A minibinder against a GP-PDE domain-containing protein

The target, a GP-PDE domain-containing protein or one domain of it: MSALAVAHRGDPRGAVENTLAAIRLAGAAGAGAIEVDLRRTTDGVIVLHHDDDLSRLRGRPERIADLTLPELHALAPEVPTLAEALETADRPLLLDTGDPALAVAALAEIGATDAMFCGSAEAMAAVRARDDRITLFLSWYGAEPPAEPVLTAVRPQYYNPEHRFLSSEEVRVWHTRGIKVSCWTVDDAARREELISWGVDAIISNDVEGVVKSCA

The starting minibinder, 67 residues long: GEEKRRREFLEIMIDVLNVAIRIAEEKGYKTKEELVKYGMEYKPLFKAFTEEEIEKTLRELVDEFLA

Co-folded model of the target and the binder:
Amino acid sequence: MSALAVAHRGDPRGAVENTLAAIRLAGAAGAGAIEVDLRRTTDGVIVLHHDDDLSRLRGRPERIADLTLPELHALAPEVPTLAEALETADRPLLLDTGDPALAVAALAEIGATDAMFCGSAEAMAAVRARDDRITLFLSWYGAEPPAEPVLTAVRPQYYNPEHRFLSSEEVRVWHTRGIKVSCWTVDDAARREELISWGVDAIISNDVEGVVKSCA
Amino acid sequence: GEEKRRREFLEIMIDVLNVAIRIAEEKGYKTKEELVKYGMEYKPLFKAFTEEEIEKTLRELVDEFLA
Repeated sequence: MSALAVAHRGDPRGAVENTLAAIRLAGAAGAGAIEVDLRRTTDGVIVLHHDDDLSRLRGRPERIADLTLPELHALAPEVPTLAEALETADRPLLLDTGDPALAVAALAEIGATDAMFCGSAEAMAAVRARDDRITLFLSWYGAEPPAEPVLTAVRPQYYNPEHRFLSSEEVRVWHTRGIKVSCWTVDDAARREELISWGVDAIISNDVEGVVKSCA
Repeated sequence: GEEKRRREFLEIMIDVLNVAIRIAEEKGYKTKEELVKYGMEYKPLFKAFTEEEIEKTLRELVDEFLA
């Protein structure tokens, strides 16, 4: 079985990350899913942006949480809303958040779409408490595996660690538990081939054309 | 503001702890002490709250569950 090719923040090599253009490019490249990052404006609108503030991508110091949507769009008109992204994407979105309140707000907004979530144990547990069926990727940042209560609360379809912490034995162990394995962020083609040979089920990459080819 | 976010986090913690209590019941835990002990294993999921705040909330939810 082939692994799922996940486009990280859309196609960030073809367009600015987390924009509608990046989402369209990722779908056109054949990504199986498109990962995007969630933020929320002070007036409660969910938008796509990785950083808390506009400094790295827009050269502005303002924090998204301190701006209304009109104020945000005056400074950075290309930052899309989640609603615009859901309407635009021709592939499932993988919604990334570490904030449990934001995750719950996003869950309410996506309705019956095929969107999925990834992120922190806190955020994924919050989603799972409200929805037994939605696909969750439990993002993981350390060498030690999640504690059993975390796994029980989240009931993830995917264990989603940094790729450096995976071994082929760990992939096998997760599979015996009936849990798929994804990993991030894998931009090196040889590393993607190695991970696929271990049976990794999904790969998140900035190299969208490359990961689609690797997972074909 | 921060008060609204803290209320959101509290509601989420209540939701998650209620799920933990039901899982504990499914595992055969029955007494208040057993349910609280099991539920406190979920503490790492609630970064906005102290252990004392988590336990107080959990004990209230367990009391309601057993009533």

The site was a largely helical surface of small nonpolar residues, with the charged Arg40, Asp99, Glu122 and Arg130 alongside. The binder's first helix lay across target Pro100, Ala101, Val104, Ala125, Ala126 and Ala129 and reached Thr152. Its second helix met Ala121, Ala125, Pro149 and Ala153. All structures and outcomes described here were computed, and none was measured in a laboratory. Each candidate carried one substitution and was compared with the baseline, the best design up to that point.

Leu45→Glu, in the second helix, was predicted to destabilize the complex severely. The leucine had rested against target Ala121 and Ala125, and with glutamate the binder could no longer be placed reliably. Alanine methyl groups offer a carboxylate nothing in return for the water it sheds, which probably accounted for part of the loss.

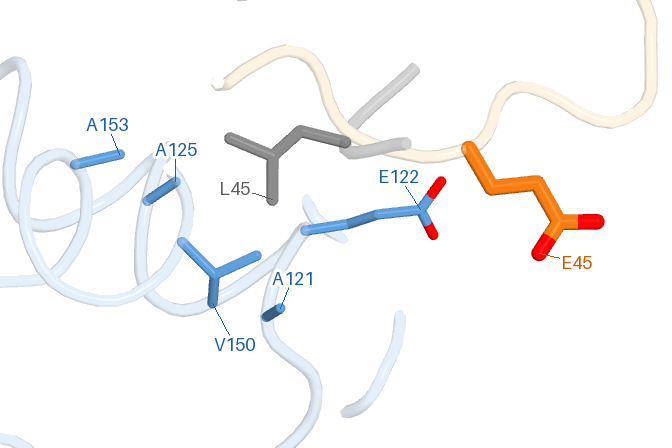
Leu45→Glu laid onto the baseline pose near target Ala121, Glu122 and Ala125, with the old side chain gray, the new one orange and target residues blue. Dashes in these pictures mark polar contacts in a single prediction; the text goes by what most predictions agree on, which may be fewer bonds.

With Ile12→Leu, in the first helix, computed binding fell steeply. Isoleucine had fitted among target Pro100, Ala101, Val104 and Ala126, whereas the candidate's pose was uncertain. The two side chains are isomers of similar hydrophobicity, so this patch appeared sensitive to where the chain branches.

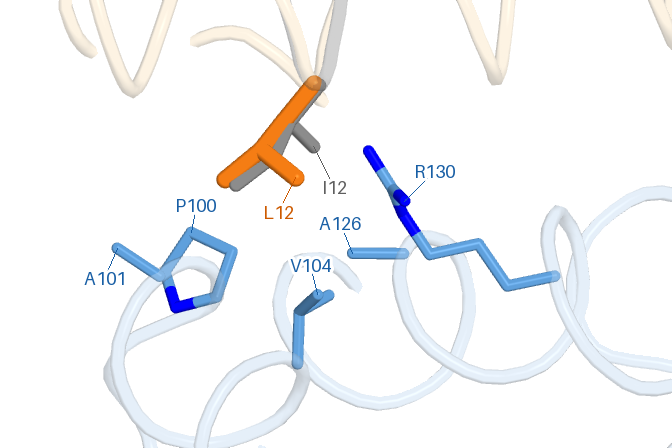
Ile12→Leu among target Pro100, Ala101, Val104 and Ala126.

Phe46→Met, in the loop after the second helix, left computed binding about the same. Phenylalanine had no consistent partner on the target, and methionine only grazed Glu122. A hydrogen bond appeared between binder Tyr42 and target Thr152, but it brought no net benefit, and the baseline stood.

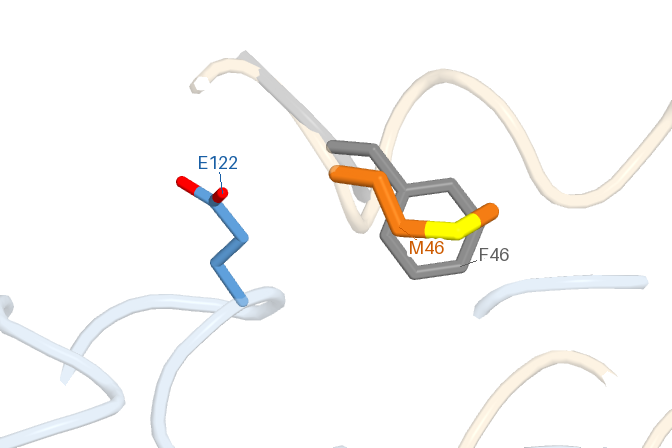
Phe46→Met beside target Glu122.

The charge reversal Arg5→Glu, in the first helix, made no appreciable difference to predicted stability and was not kept. Arginine had formed a salt bridge with target Asp99 while sitting close to the like-charged Arg40. Glutamate engaged neither, so an attraction and a repulsion may have been removed together.

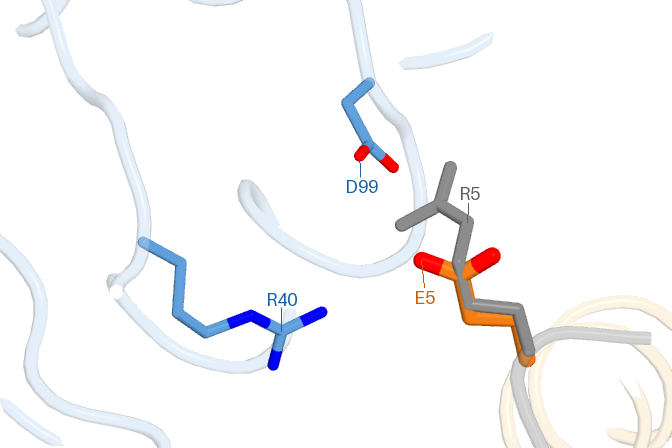
Arg5→Glu with target Arg40 and Asp99.

Glu41→Leu, in the second helix, lowered computed binding. The glutamate had lain against target Pro149, and the leucine candidate gave no dependable pose. Leucine might seem a natural partner for a proline ring, and the contacts did not explain why it fared worse.

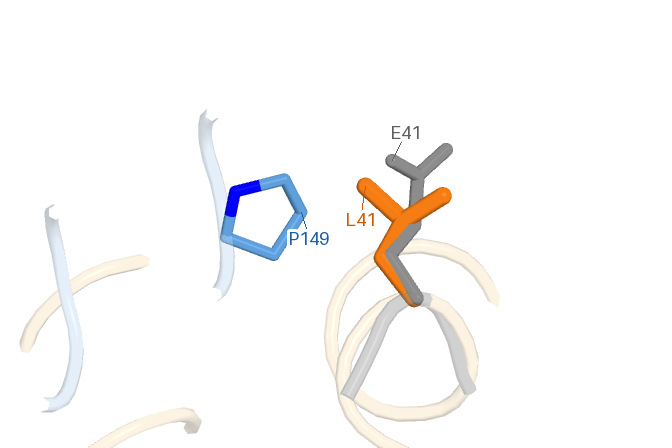
Glu41→Leu next to target Pro149.

At the neighbouring position, Tyr42→Phe was predicted to stabilize the complex greatly, and this candidate became the baseline. The ring kept its contacts with target Pro149 and Ala153 and now also lay against Thr152. Phenylalanine lacks only the hydroxyl of tyrosine, a group that takes up room and is costly to bury without a partner. Removing it plausibly let the ring settle more closely on this mostly nonpolar patch.

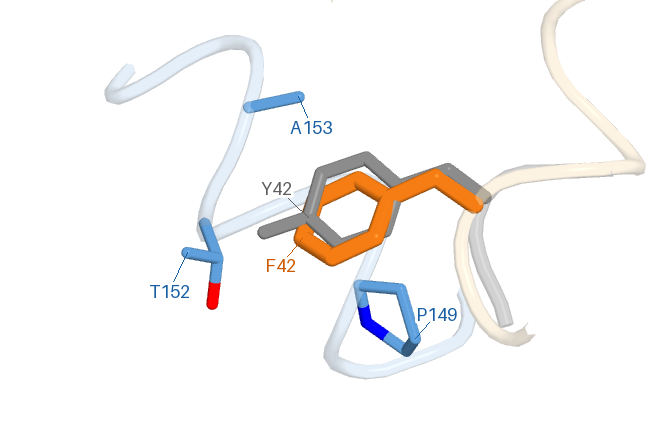
Tyr42→Phe with target Pro149, Thr152 and Ala153.

Phe9→Asn, in the first helix, raised computed binding and was carried forward along with Phe42. In the preceding baseline Phe9 had leaned on target Pro100, while asparagine made no lasting contact. The lost contact did not itself explain the gain, although the bulky ring may have hindered the seating of the helix.

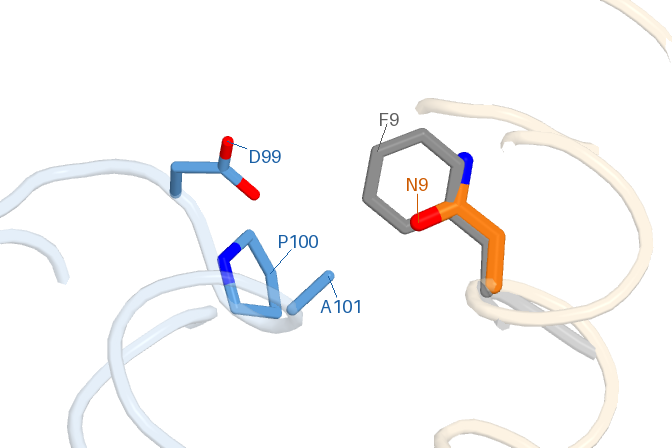
Phe9→Asn near target Asp99, Pro100 and Ala101.

Leu45→Gly sent computed binding sharply down. Glycine left no side chain to cover target Ala121 and Ala125, and no trustworthy pose emerged. Glycine also tends to loosen helices, but the similar result with glutamate suggested that the loss of leucine's nonpolar packing was the common cause.

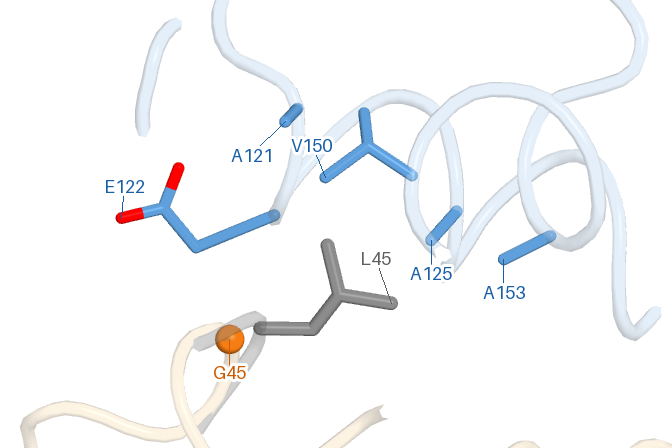
Leu45→Gly laid onto the baseline pose near target Ala121, Glu122 and Ala125.

Phe42→Met was predicted to destabilize the complex, so phenylalanine stayed. Methionine still reached target Pro149 and Ala153 but gave up Thr152. The starting tyrosine had also lacked that packing, which suggested that the patch was best covered by a flat, wholly nonpolar ring.

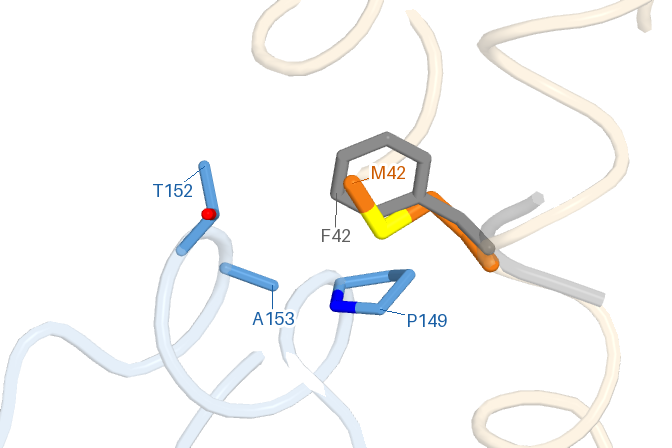
Phe42→Met with target Pro149, Thr152 and Ala153.

Val16→Leu, in the middle of the first helix, caused a large drop in computed binding. In the baseline, valine only brushed target Ala125, Ala126 and Ala129. Leucine pressed more firmly on Ala125, but binder Val19 lost target Ala129 and binder Phe42 lost target Thr152. The longer side chain seemed to act as a wedge, gaining one contact while lifting others away.

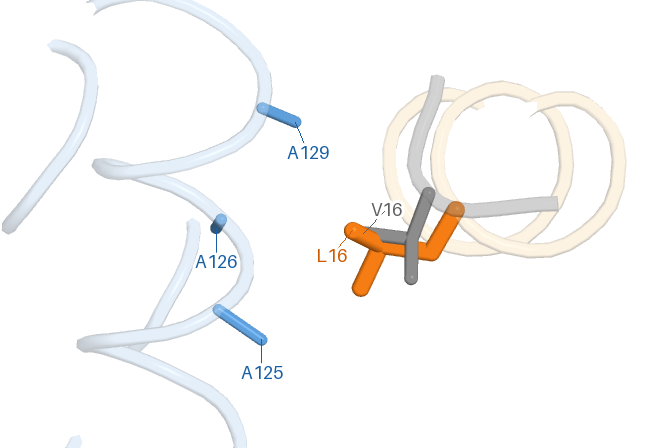
Val16→Leu facing target Ala125, Ala126 and Ala129.

Glu8→Phe, nearer the start of the same helix, was predicted to destabilize the complex markedly. Glutamate had paired with target Arg40 while resting on Ala101. The ring kept Ala101 and added Val104, but that extra nonpolar contact apparently could not replace the salt bridge.

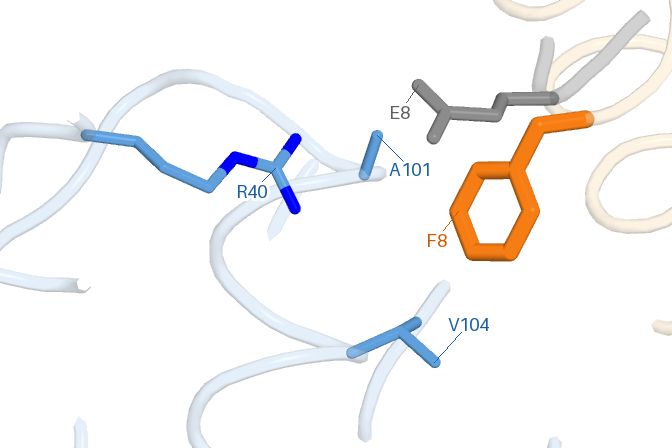
Glu8→Phe with target Arg40, Ala101 and Val104.

With Glu8→Leu, computed binding was also far below the baseline. Leucine retained target Ala101 without pairing with Arg40, and binder Val19 slipped off target Ala129. An aromatic and an aliphatic replacement had both done poorly, pointing to the negative charge as the valuable feature of Glu8.

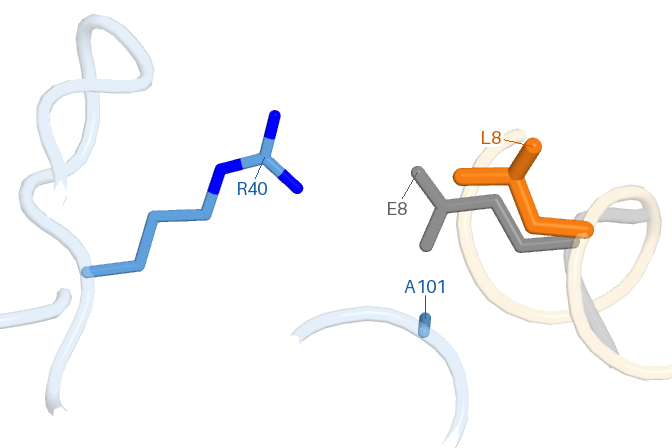
Glu8→Leu with target Arg40 and Ala101.

Val16→Met was predicted to be strongly destabilizing. Methionine turned valine's light touch into fuller contact with target Ala125 and Ala126. No contacts were lost elsewhere this time, so the contact pattern alone did not account for the result. Taken with the leucine candidate, it implied that the space over these alanines suited a short side chain.

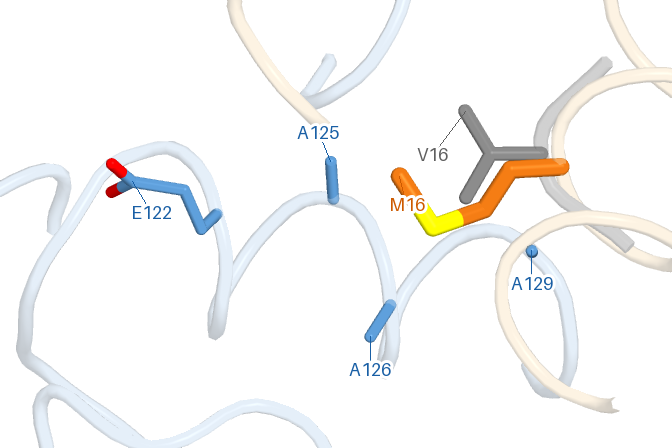
Val16→Met facing target Glu122, Ala125, Ala126 and Ala129.

Glu25→Lys, late in the first helix, left predicted stability essentially unchanged and was not adopted. Neither side chain made a persistent contact with the target, which probably explained why either charge was tolerated.

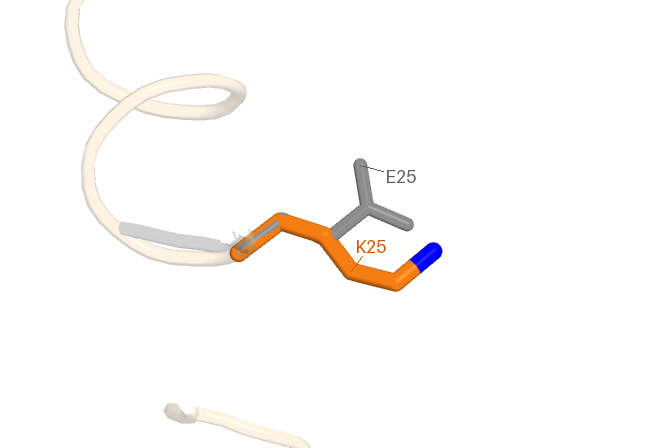
Glu25→Lys, with no target residue near enough to be drawn.

Ile23→Ala, in the same helix, increased computed binding and entered the baseline. Isoleucine had sat against target Thr152, which alanine scarcely reached. Binder Phe42 also used that threonine, so the smaller residue may have eased crowding there, though the contacts did not establish this.

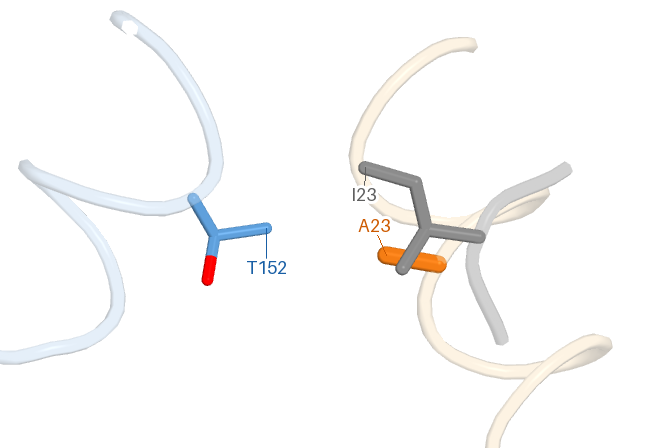
Ile23→Ala beside target Thr152.

The best design overall combined Phe9→Asn/Ile23→Ala/Tyr42→Phe. Its computed binding was far above that of the starting design, and its interface was predicted with confidence.

Its sequence: GEEKRRRENLEIMIDVLNVAIRAAEEKGYKTKEELVKYGMEFKPLFKAFTEEEIEKTLRELVDEFLA

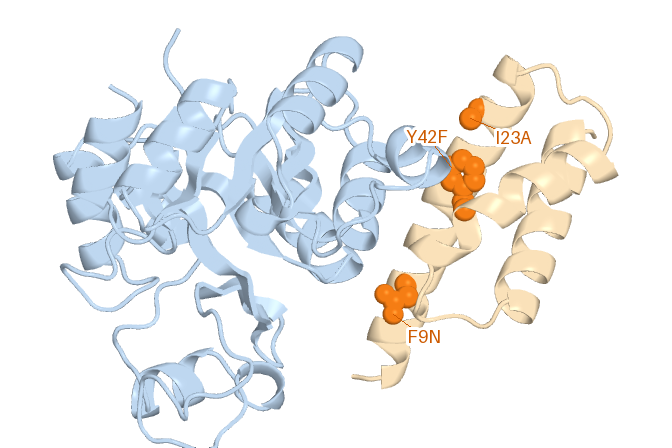
The whole final complex, with the target pale blue, the binder pale orange and the side chains that differ from the start as orange spheres.

For this target, the predictions favored closely fitted nonpolar side chains flanked by charge pairs. The binder's packing depended on isoleucine at 12 over target Pro100, Ala101, Val104 and Ala126, a compact valine at 16 against Ala125, phenylalanine at 42 across Pro149, Thr152 and Ala153, and leucine at 45 on Ala121 and Ala125. Glutamate was preferred at binder position 8, opposite target Arg40, and it did better than leucine at 41. The final model also placed binder Val19 on target Ala129 and paired binder Asp15 and Lys47 with target Arg130 and Glu122, respectively, although those positions were never varied.

The predictions disfavored altered branching at binder position 12, longer side chains at 16, nonpolar replacements at 8, tyrosine or methionine at 42, and glutamate or glycine at 45. At 9 and 23 they preferred asparagine and alanine to larger hydrophobic residues, even though both made less contact with the target.